The surface this binder covers on the phosphocarrier protein HPr from Vallitalea is built from helices and their neighbouring loops. A hydrophobic patch of phenylalanine and leucine side chains is flanked by lysines on one side and an arginine on the other.

Target sequence: MLMKSFIIRAETGLHARPATLFINKSKEFSSEIKVIKNKKEADGKKFLQVLSLGVLKDDLIYLKINGNDEKEAMSALEKLIINNFAV

Starting minibinder, 91 residues: SLREFFAGLVEALAKGEDIEKAYEKYGGDSKEAKEIHDLIKELLEIDPELKNTAKEMLKEALEDYSDYEETYNLVKKNFKLFVEGAKIEKQ

Computed backbone of the complex, before any changes:
């Protein structure tokens, strides 16, 4: 199991295109991916759950990833967040 | 029913069909169906590339939730948030 924190810098927070990119990337991995804001937890592969967290610009989130490909999943999602969801 | 309308929207979005036709066929003059239709229409006018995302949100609603009123409220709330985010990205 891996857990890391990130600050979301996207102007839209984790909504619209950033959310789309995050969730579609998460679905590429078999690992369980949880997105946590404060005490609320969402399945990182579920649009309605992630959007319902209400992640805004400058919010702190945690990724909790557990599975056979957890290192690859964390690395890929970290790259998205650090690059501010640039494609 | 609302769930039949959502299924019709998913099918229309998957086929690349105009959702206005799906609303005419399955919307049934429902206030709830009109609200959801108008939100998705607005989203796709702002960013047509979010078509597959809209489809997946509706599909998730159908698969993971069974109470009709809860499903409607969840879908409406989240599409509103998604539209607001898309507007910010286009400004």
């Amino acid at each position: 199991m891996l857990m890391k924190s990130f600050i979301i810098r996207a102007e839209t927070g984790l909504h619209a295109r950033p959310a789309t990119l995050f969730i579609n990337k998460s679905k590429e991995f078999s690992s369980e991916i949880k997105v946590i804001k404060n005490k609320k937890e969402a399945d990182g592969k579920k649009f309605l759950q992630v959007l319902s967290l209400g992640v805004l610009k400058d919010d702190l989130i945690y990724l909790k990833i557990n599975g056979n490909d957890e290192k690859e999943a964390m690395s890929a999602l970290e790259k998205l967040i650090i690059n501010n969801f640039a494609v | 029913s609302l769930r039949e309308f959502f299924a019709g929207l998913v099918e229309a979005l998957a086929k690349g069909e105009d959702i206005e036709k799906a609303y005419e066929k399955y919307g049934g003059d429902s206030k709830e169906a009109k609200e959801i239709h108008d939100l998705i229409k607005e989203l796709l006018e702002i960013d047509p590339e979010l078509k597959n995302t809209a489809k997946e949100m509706l599909k998730e609603a159908l698969e993971d939730y069974s109470d009709y009123e809860e499903t409607y409220n969840l879908v409406k709330k989240n599409f509103k948030l998604f539209v607001e985010g898309a507007k910010i990205e286009k400004q």

The binder meets this surface mainly with helices 4 and 5. Its M57, L74, N78 and F82 lie against the patch formed by the target's F47, L48 and L51, while acidic side chains reach toward the target's R17, K27 and K46.

All structures and outcomes here are computed predictions, untested by experiment. Each step makes one or two swaps in the parent sequence, meaning the best design so far.

## Step 1: N78S and L81K

Can I order N78S with L81K without worrying about losing binding?

Result: Yes, binding is predicted to improve. Both swaps are on helix 5. The small S78 gives up most of the asparagine's contact with the target's L48 and L51, while K81 settles against the target's H15, which the leucine only grazed. The binder's F82 also picks up the target's A19. Neither swap is tested alone, so the credit belongs to the pair, and both enter the parent sequence.

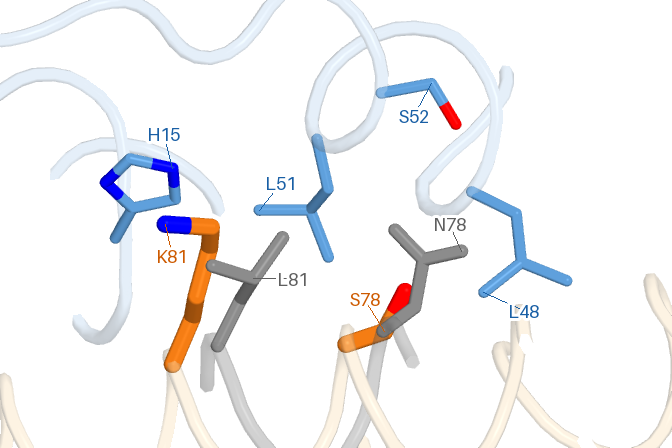
N78S and L81K near the target's H15, L48, L51 and S52, with old side chains in gray, new ones in orange and target residues in blue. The close-ups each come from a single predicted structure, whose polar contacts are dashed; the description keeps to bonds found in a majority of the models.

## Step 2: F82M

Does F82M make the binder–target association less stable?

Result: No, the modelled association becomes far more stable. On helix 5, methionine keeps the phenylalanine's contacts with the target's A16 and L51 but lets go of A19. The binder's S78 now rests against the target's L51, while E60 loses a hydrogen bond to the target's Q49 backbone. A flexible chain may fit here better than a rigid ring, though the contacts alone don't explain so large a gain. The swap is kept.

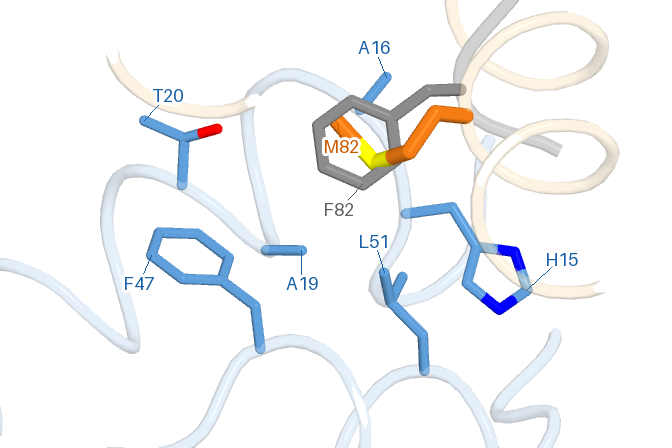
F82M among the target's A16, A19, F47 and L51.

## Step 3: E24K

Gain, loss or no change from E24K?

Result: Essentially no change in predicted binding. Position 24 is on the binder's helix 2, and neither glutamate nor lysine makes lasting contact with the target, which probably explains why reversing the charge matters so little. The parent sequence keeps E24.

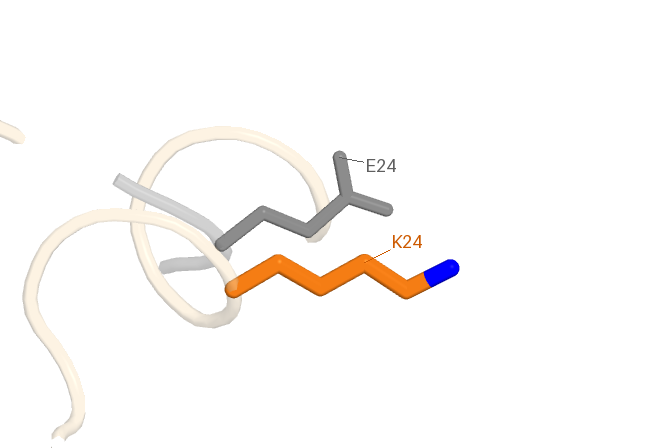
E24K, with no target residue near enough to draw.

## Step 4: M57P

Would M57P disrupt binding to the target?

Result: Yes, predicted binding is severely disrupted. M57 extends from helix 4 onto the target's F47, L48 and L51. The proline variant cannot be placed reliably on the target, so its contacts are unknown. Proline lacks both methionine's reach and the backbone NH that a helix needs, so it likely empties the middle of the interface and distorts helix 4. M57 stays.

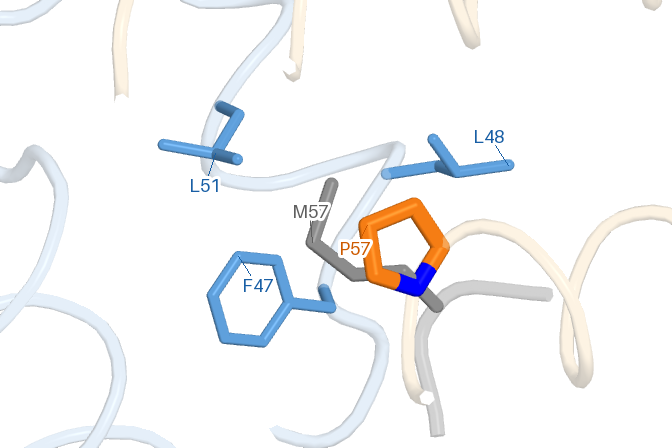
M57P beside the target's F47, L48 and L51.

## Step 5: T53F

Can I order T53F without putting binding at risk?

Result: No, binding is expected to drop sharply. T53, on helix 4, hydrogen-bonds to the target's T20 and leans on F47. Phenylalanine spreads across the target's T20, I23, F47 and L51 but cannot make that hydrogen bond. The wider contact apparently fails to make up for the missing hydroxyl, or the ring is too bulky here. The swap is dropped.

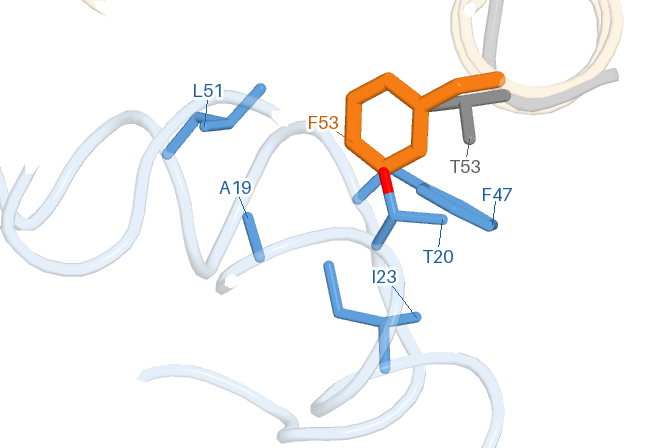
T53F with the target's T20, I23, F47 and L51.

## Step 6: E49Y

Does E49Y make the complex less stable?

Result: No, computed stability is about the same. E49, on helix 4, forms a salt bridge with the target's R17. Tyrosine gives up the charge pairing but still lies against the arginine, and the binder's neighbouring L50 gains contact with the target's A16 and R17. These changes may roughly cancel. The parent sequence stays as it is.

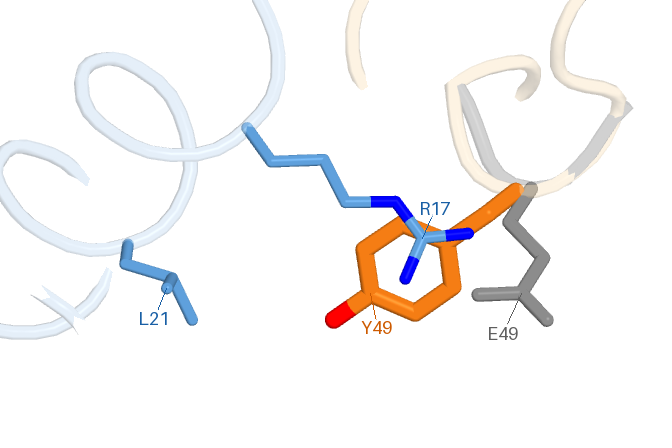
E49Y next to the target's R17 and L21.

## Step 7: T53W

Gain, loss or no change from T53W?

Result: A large predicted loss. Tryptophan touches the target's T20, I23, N24 and F47, but threonine's hydrogen bond to T20 is gone. The binder's E56 also loses its salt bridge to the target's K27 and its contact with F47, although the binder's M82 now reaches F47. With both aromatic swaps faring badly, position 53 seems to suit a small polar residue, and T53 stays.

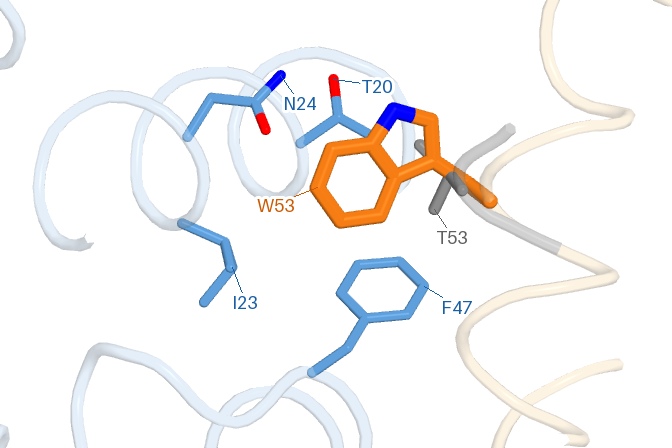
T53W against the target's T20, I23, N24 and F47.

## Step 8: E60S

Would E60S disrupt binding to the target?

Result: Yes, modelled binding suffers badly. From helix 4, E60 lies along the target's K46, F47 and L48 and hydrogen-bonds to the backbone of F47 and L48. Serine retains only the interactions with L48.

The surroundings rearrange too. The binder's E63 takes over the salt bridge to the target's K46 from D64, which bonds to the target's Q49 instead. The binder's V75 meets the target's L48, and K81 loses its hydrogen bond to the target's L51 backbone. None of the new contacts seems to replace glutamate's hold on the backbone, and the swap is discarded.

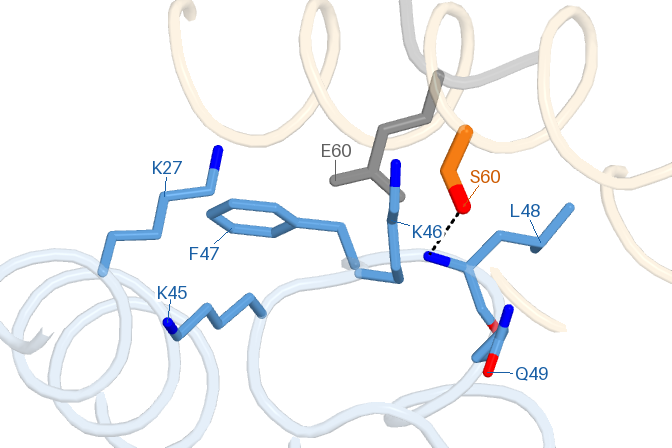
E60S near the target's K46, F47, L48 and Q49.

## Step 9: L50Y

Can I order L50Y without worrying about losing binding?

Result: Yes, binding is expected to improve. L50, on helix 4, only brushes the target's R17 and T20. Tyrosine sits against the target's A16 and R17 and hydrogen-bonds to the R17 backbone. Its ring plausibly spans a gap that leucine leaves open, bringing the hydroxyl within reach of a partner. Y50 joins the parent sequence.

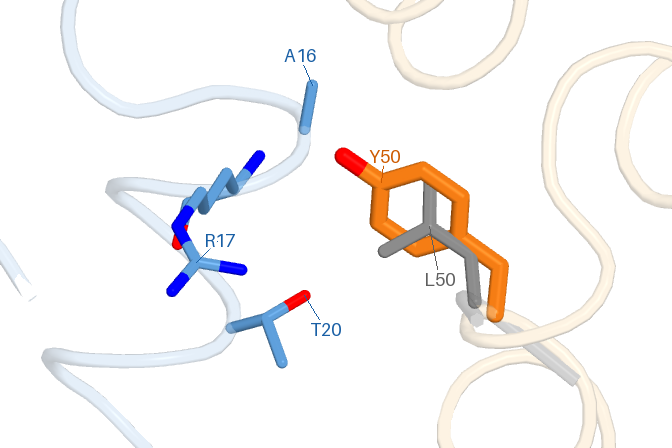
L50Y beside the target's A16, R17 and T20.

## Step 10: E60V and I88H

Do E60V and I88H together make the association less stable?

Result: Yes, it is predicted to be far less stable. In the parent sequence, E60 bonds to the backbone of the target's F47 and L48, and I88, on helix 5, touches the target's T12. The variant yields no trustworthy bound arrangement. Valine's side chain cannot hydrogen-bond, which makes E60V a likely cause given step 8, but I88H may contribute. Neither is kept.

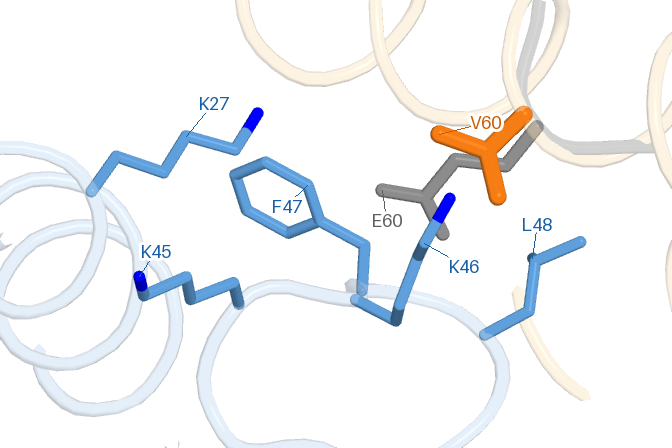
E60V near the target's K46, F47 and L48, with the variant overlaid on the parent's pose.

## Step 11: E60D

Gain, loss or no change from E60D?

Result: A loss in predicted binding. Aspartate has the same charge but is one carbon shorter. It still touches the target's K46 and L48 and bonds to the F47 backbone, yet misses the L48 backbone. The binder's K81 also loses its bond to the target's L51 backbone, while E63 gains a salt bridge to the target's K46. Reach appears to matter as well as charge, and E60 stays.

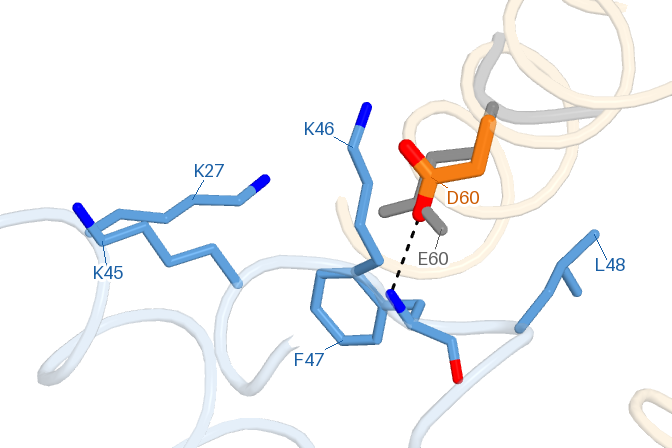
E60D alongside the target's K46, F47 and L48.

## Step 12: M57W and E60A

Would M57W with E60A disrupt binding?

Result: Yes, the predicted disruption is severe. Both original residues face the target's F47 and L48 from helix 4, and the variant's placement is too uncertain to read new contacts. Tryptophan may crowd the patch, and alanine cannot supply glutamate's hydrogen bonds, but the two effects cannot be separated. The parent sequence is unchanged.

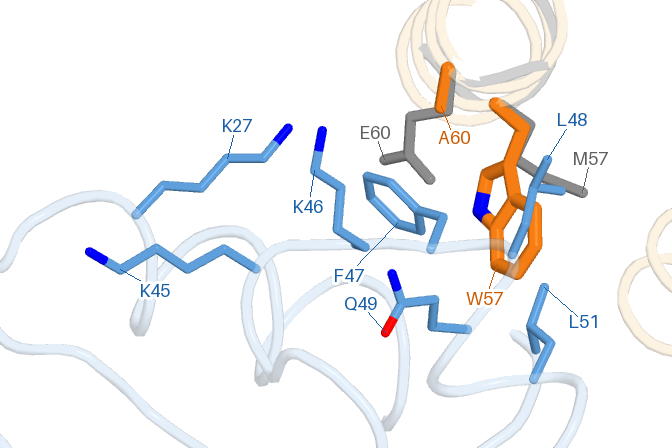
M57W and E60A near the target's K46, F47, L48 and L51, with the variant overlaid on the parent's pose.

## Step 13: M57V and V75Y

Can I order M57V with V75Y and count on keeping binding?

Result: No, computed binding falls steeply. V57 reaches only the target's F47, whereas methionine also covers L48 and L51. On helix 5, Y75 makes fuller contact with the target's L48 than valine did, but the binder's Y65 loses its own contact there. The binder's D64 salt bridge to the target's K46 and its K81 bond to the target's L51 backbone also disappear. Poorer coverage of the patch is a plausible cause, though either swap could be responsible. Both are dropped.

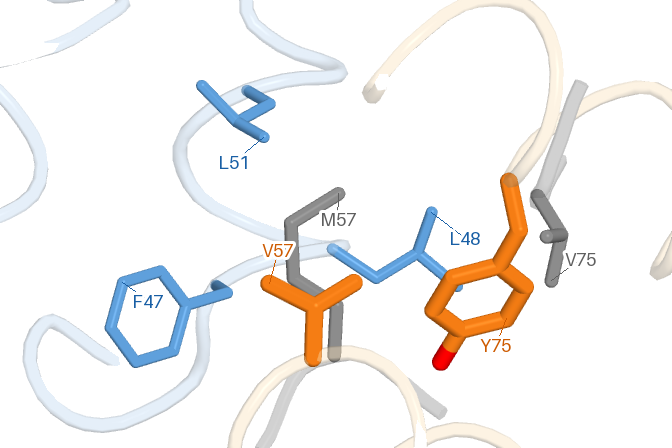
M57V and V75Y around the target's F47, L48 and L51.

## Step 14: Y65I

Does Y65I make the binder–target association less stable?

Result: Yes, the modelled association weakens. Y65 reaches the target's L48 from the loop after helix 4, whereas isoleucine finds no consistent contact. The salt bridge to the target's K46 also passes from the binder's D64 to E63. The shorter, branched side chain probably leaves L48 less enclosed. The parent sequence keeps Y65.

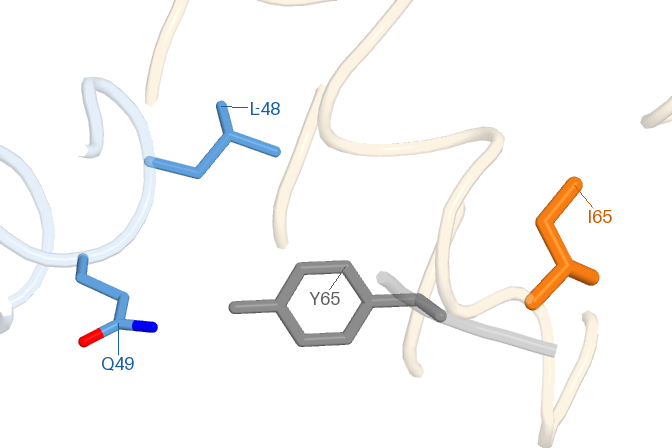
Y65I near the target's L48 and Q49.

## Step 15: L74F and A86Q

Gain, loss or no change from L74F with A86Q?

Result: A large loss in computed binding. Both sit on helix 5. L74 rests on the target's L48, but phenylalanine only skims L48 and S52. Position 86 stays marginal, with alanine grazing the target's A16 and glutamine grazing A16 and R17. The binder's E89 loses its hydrogen bond to the target's R17 backbone, while E60 gains one to the target's Q49 backbone. The added bulk may shift the helix, though neither swap can be singled out. Neither is carried forward.

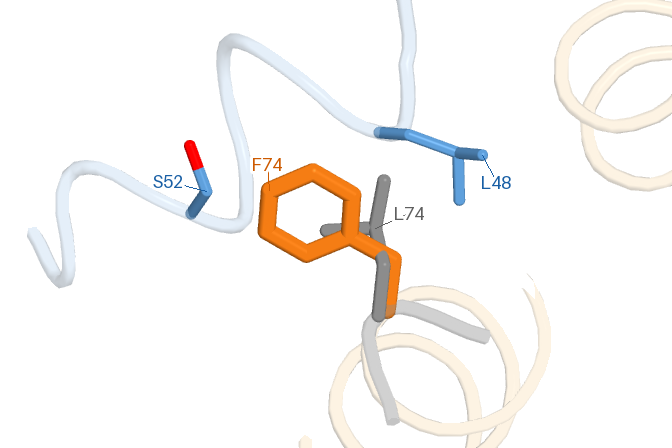
L74F beside the target's L48 and S52.

## Step 16: E89R

Would E89R disrupt binding to the target?

Result: Yes, binding is predicted to be much weaker. E89, near the end of helix 5, touches the target's T12 and R17 and hydrogen-bonds to the R17 backbone. Arginine still touches R17, but loses that bond and the T12 contact, and puts one positive charge next to another. Repulsion likely adds to the cost. E89 stays.

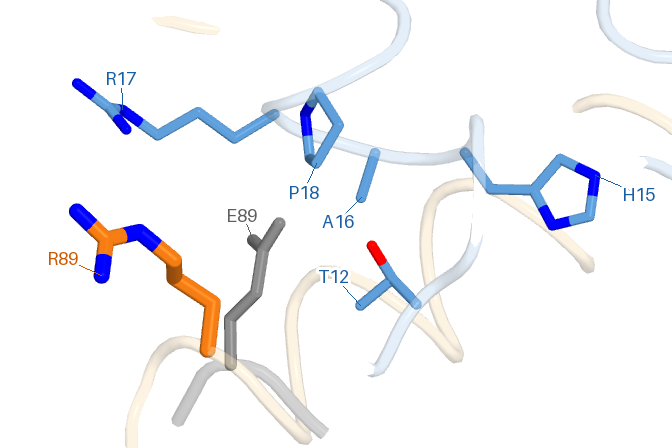
E89R with the target's T12, A16 and R17.

## Step 17: E89T

Can I order E89T without risking a loss of binding?

Result: No, binding is expected to drop. Threonine makes only glancing contact with the target's T12 and loses glutamate's interactions with R17. Because a neutral residue also does worse, though less so than arginine, glutamate seems to contribute something beyond avoiding repulsion. The swap is set aside.

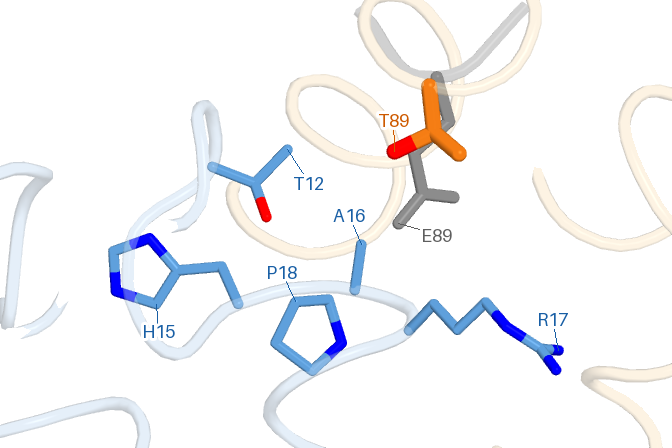
E89T near the target's T12, A16 and R17.

## Step 18: M82Y

Does M82Y make the complex less stable?

Result: Yes, its predicted stability falls a long way. Tyrosine keeps methionine's contacts with the target's A16 and L51 and adds hydrogen bonds to T20 and the A16 backbone. However, the binder's Y50 loses its contact with the target's A16 and its bond to the R17 backbone, and K81 leaves the target's H15. The ring may compete with its neighbours for space, consistent with methionine also outperforming phenylalanine. M82 stays.

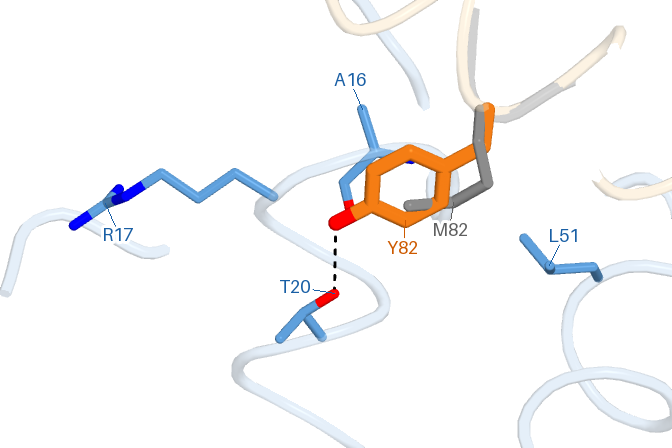
M82Y among the target's A16, R17, T20 and L51.

## The final design

The best design overall carries N78S, L81K, F82M and L50Y. It is predicted to bind far better than the start, and its interface is modelled with confidence.

Final sequence: SLREFFAGLVEALAKGEDIEKAYEKYGGDSKEAKEIHDLIKELLEIDPEYKNTAKEMLKEALEDYSDYEETYNLVKKSFKKMVEGAKIEKQ

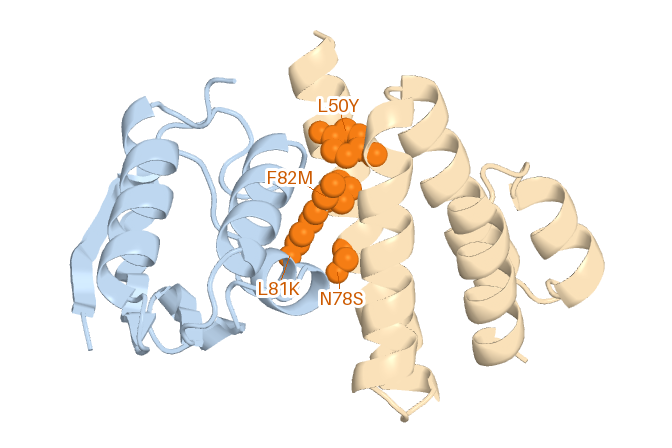
The whole final complex, with the target in pale blue, the binder in pale orange and side chains that differ from the start as orange spheres.

## What this target wants

Over the target's F47, L48 and L51, the predictions favor well-fitted hydrophobic cover: flexible methionines at binder positions 57 and 82, with Y65 and L74 against the target's L48. S78 and K81 are favored as a pair, meeting the target's L51 and H15.

Around that patch, they favor polar groups with enough reach. Glutamate at binder position 60 bonds to the target's F47 and L48 backbone, tyrosine at 50 and glutamate at 89 to its R17 backbone, and a small threonine at 53 to its T20. The binder's E56 and D64 pair with the target's K27 and K46.

The predictions argue against aromatic rings at binder positions 53 and 82, proline at 57, shorter side chains at 60, 65 and 89, and positive charge at 89. They favor a new contact most when it leaves the existing hydrogen bonds in place.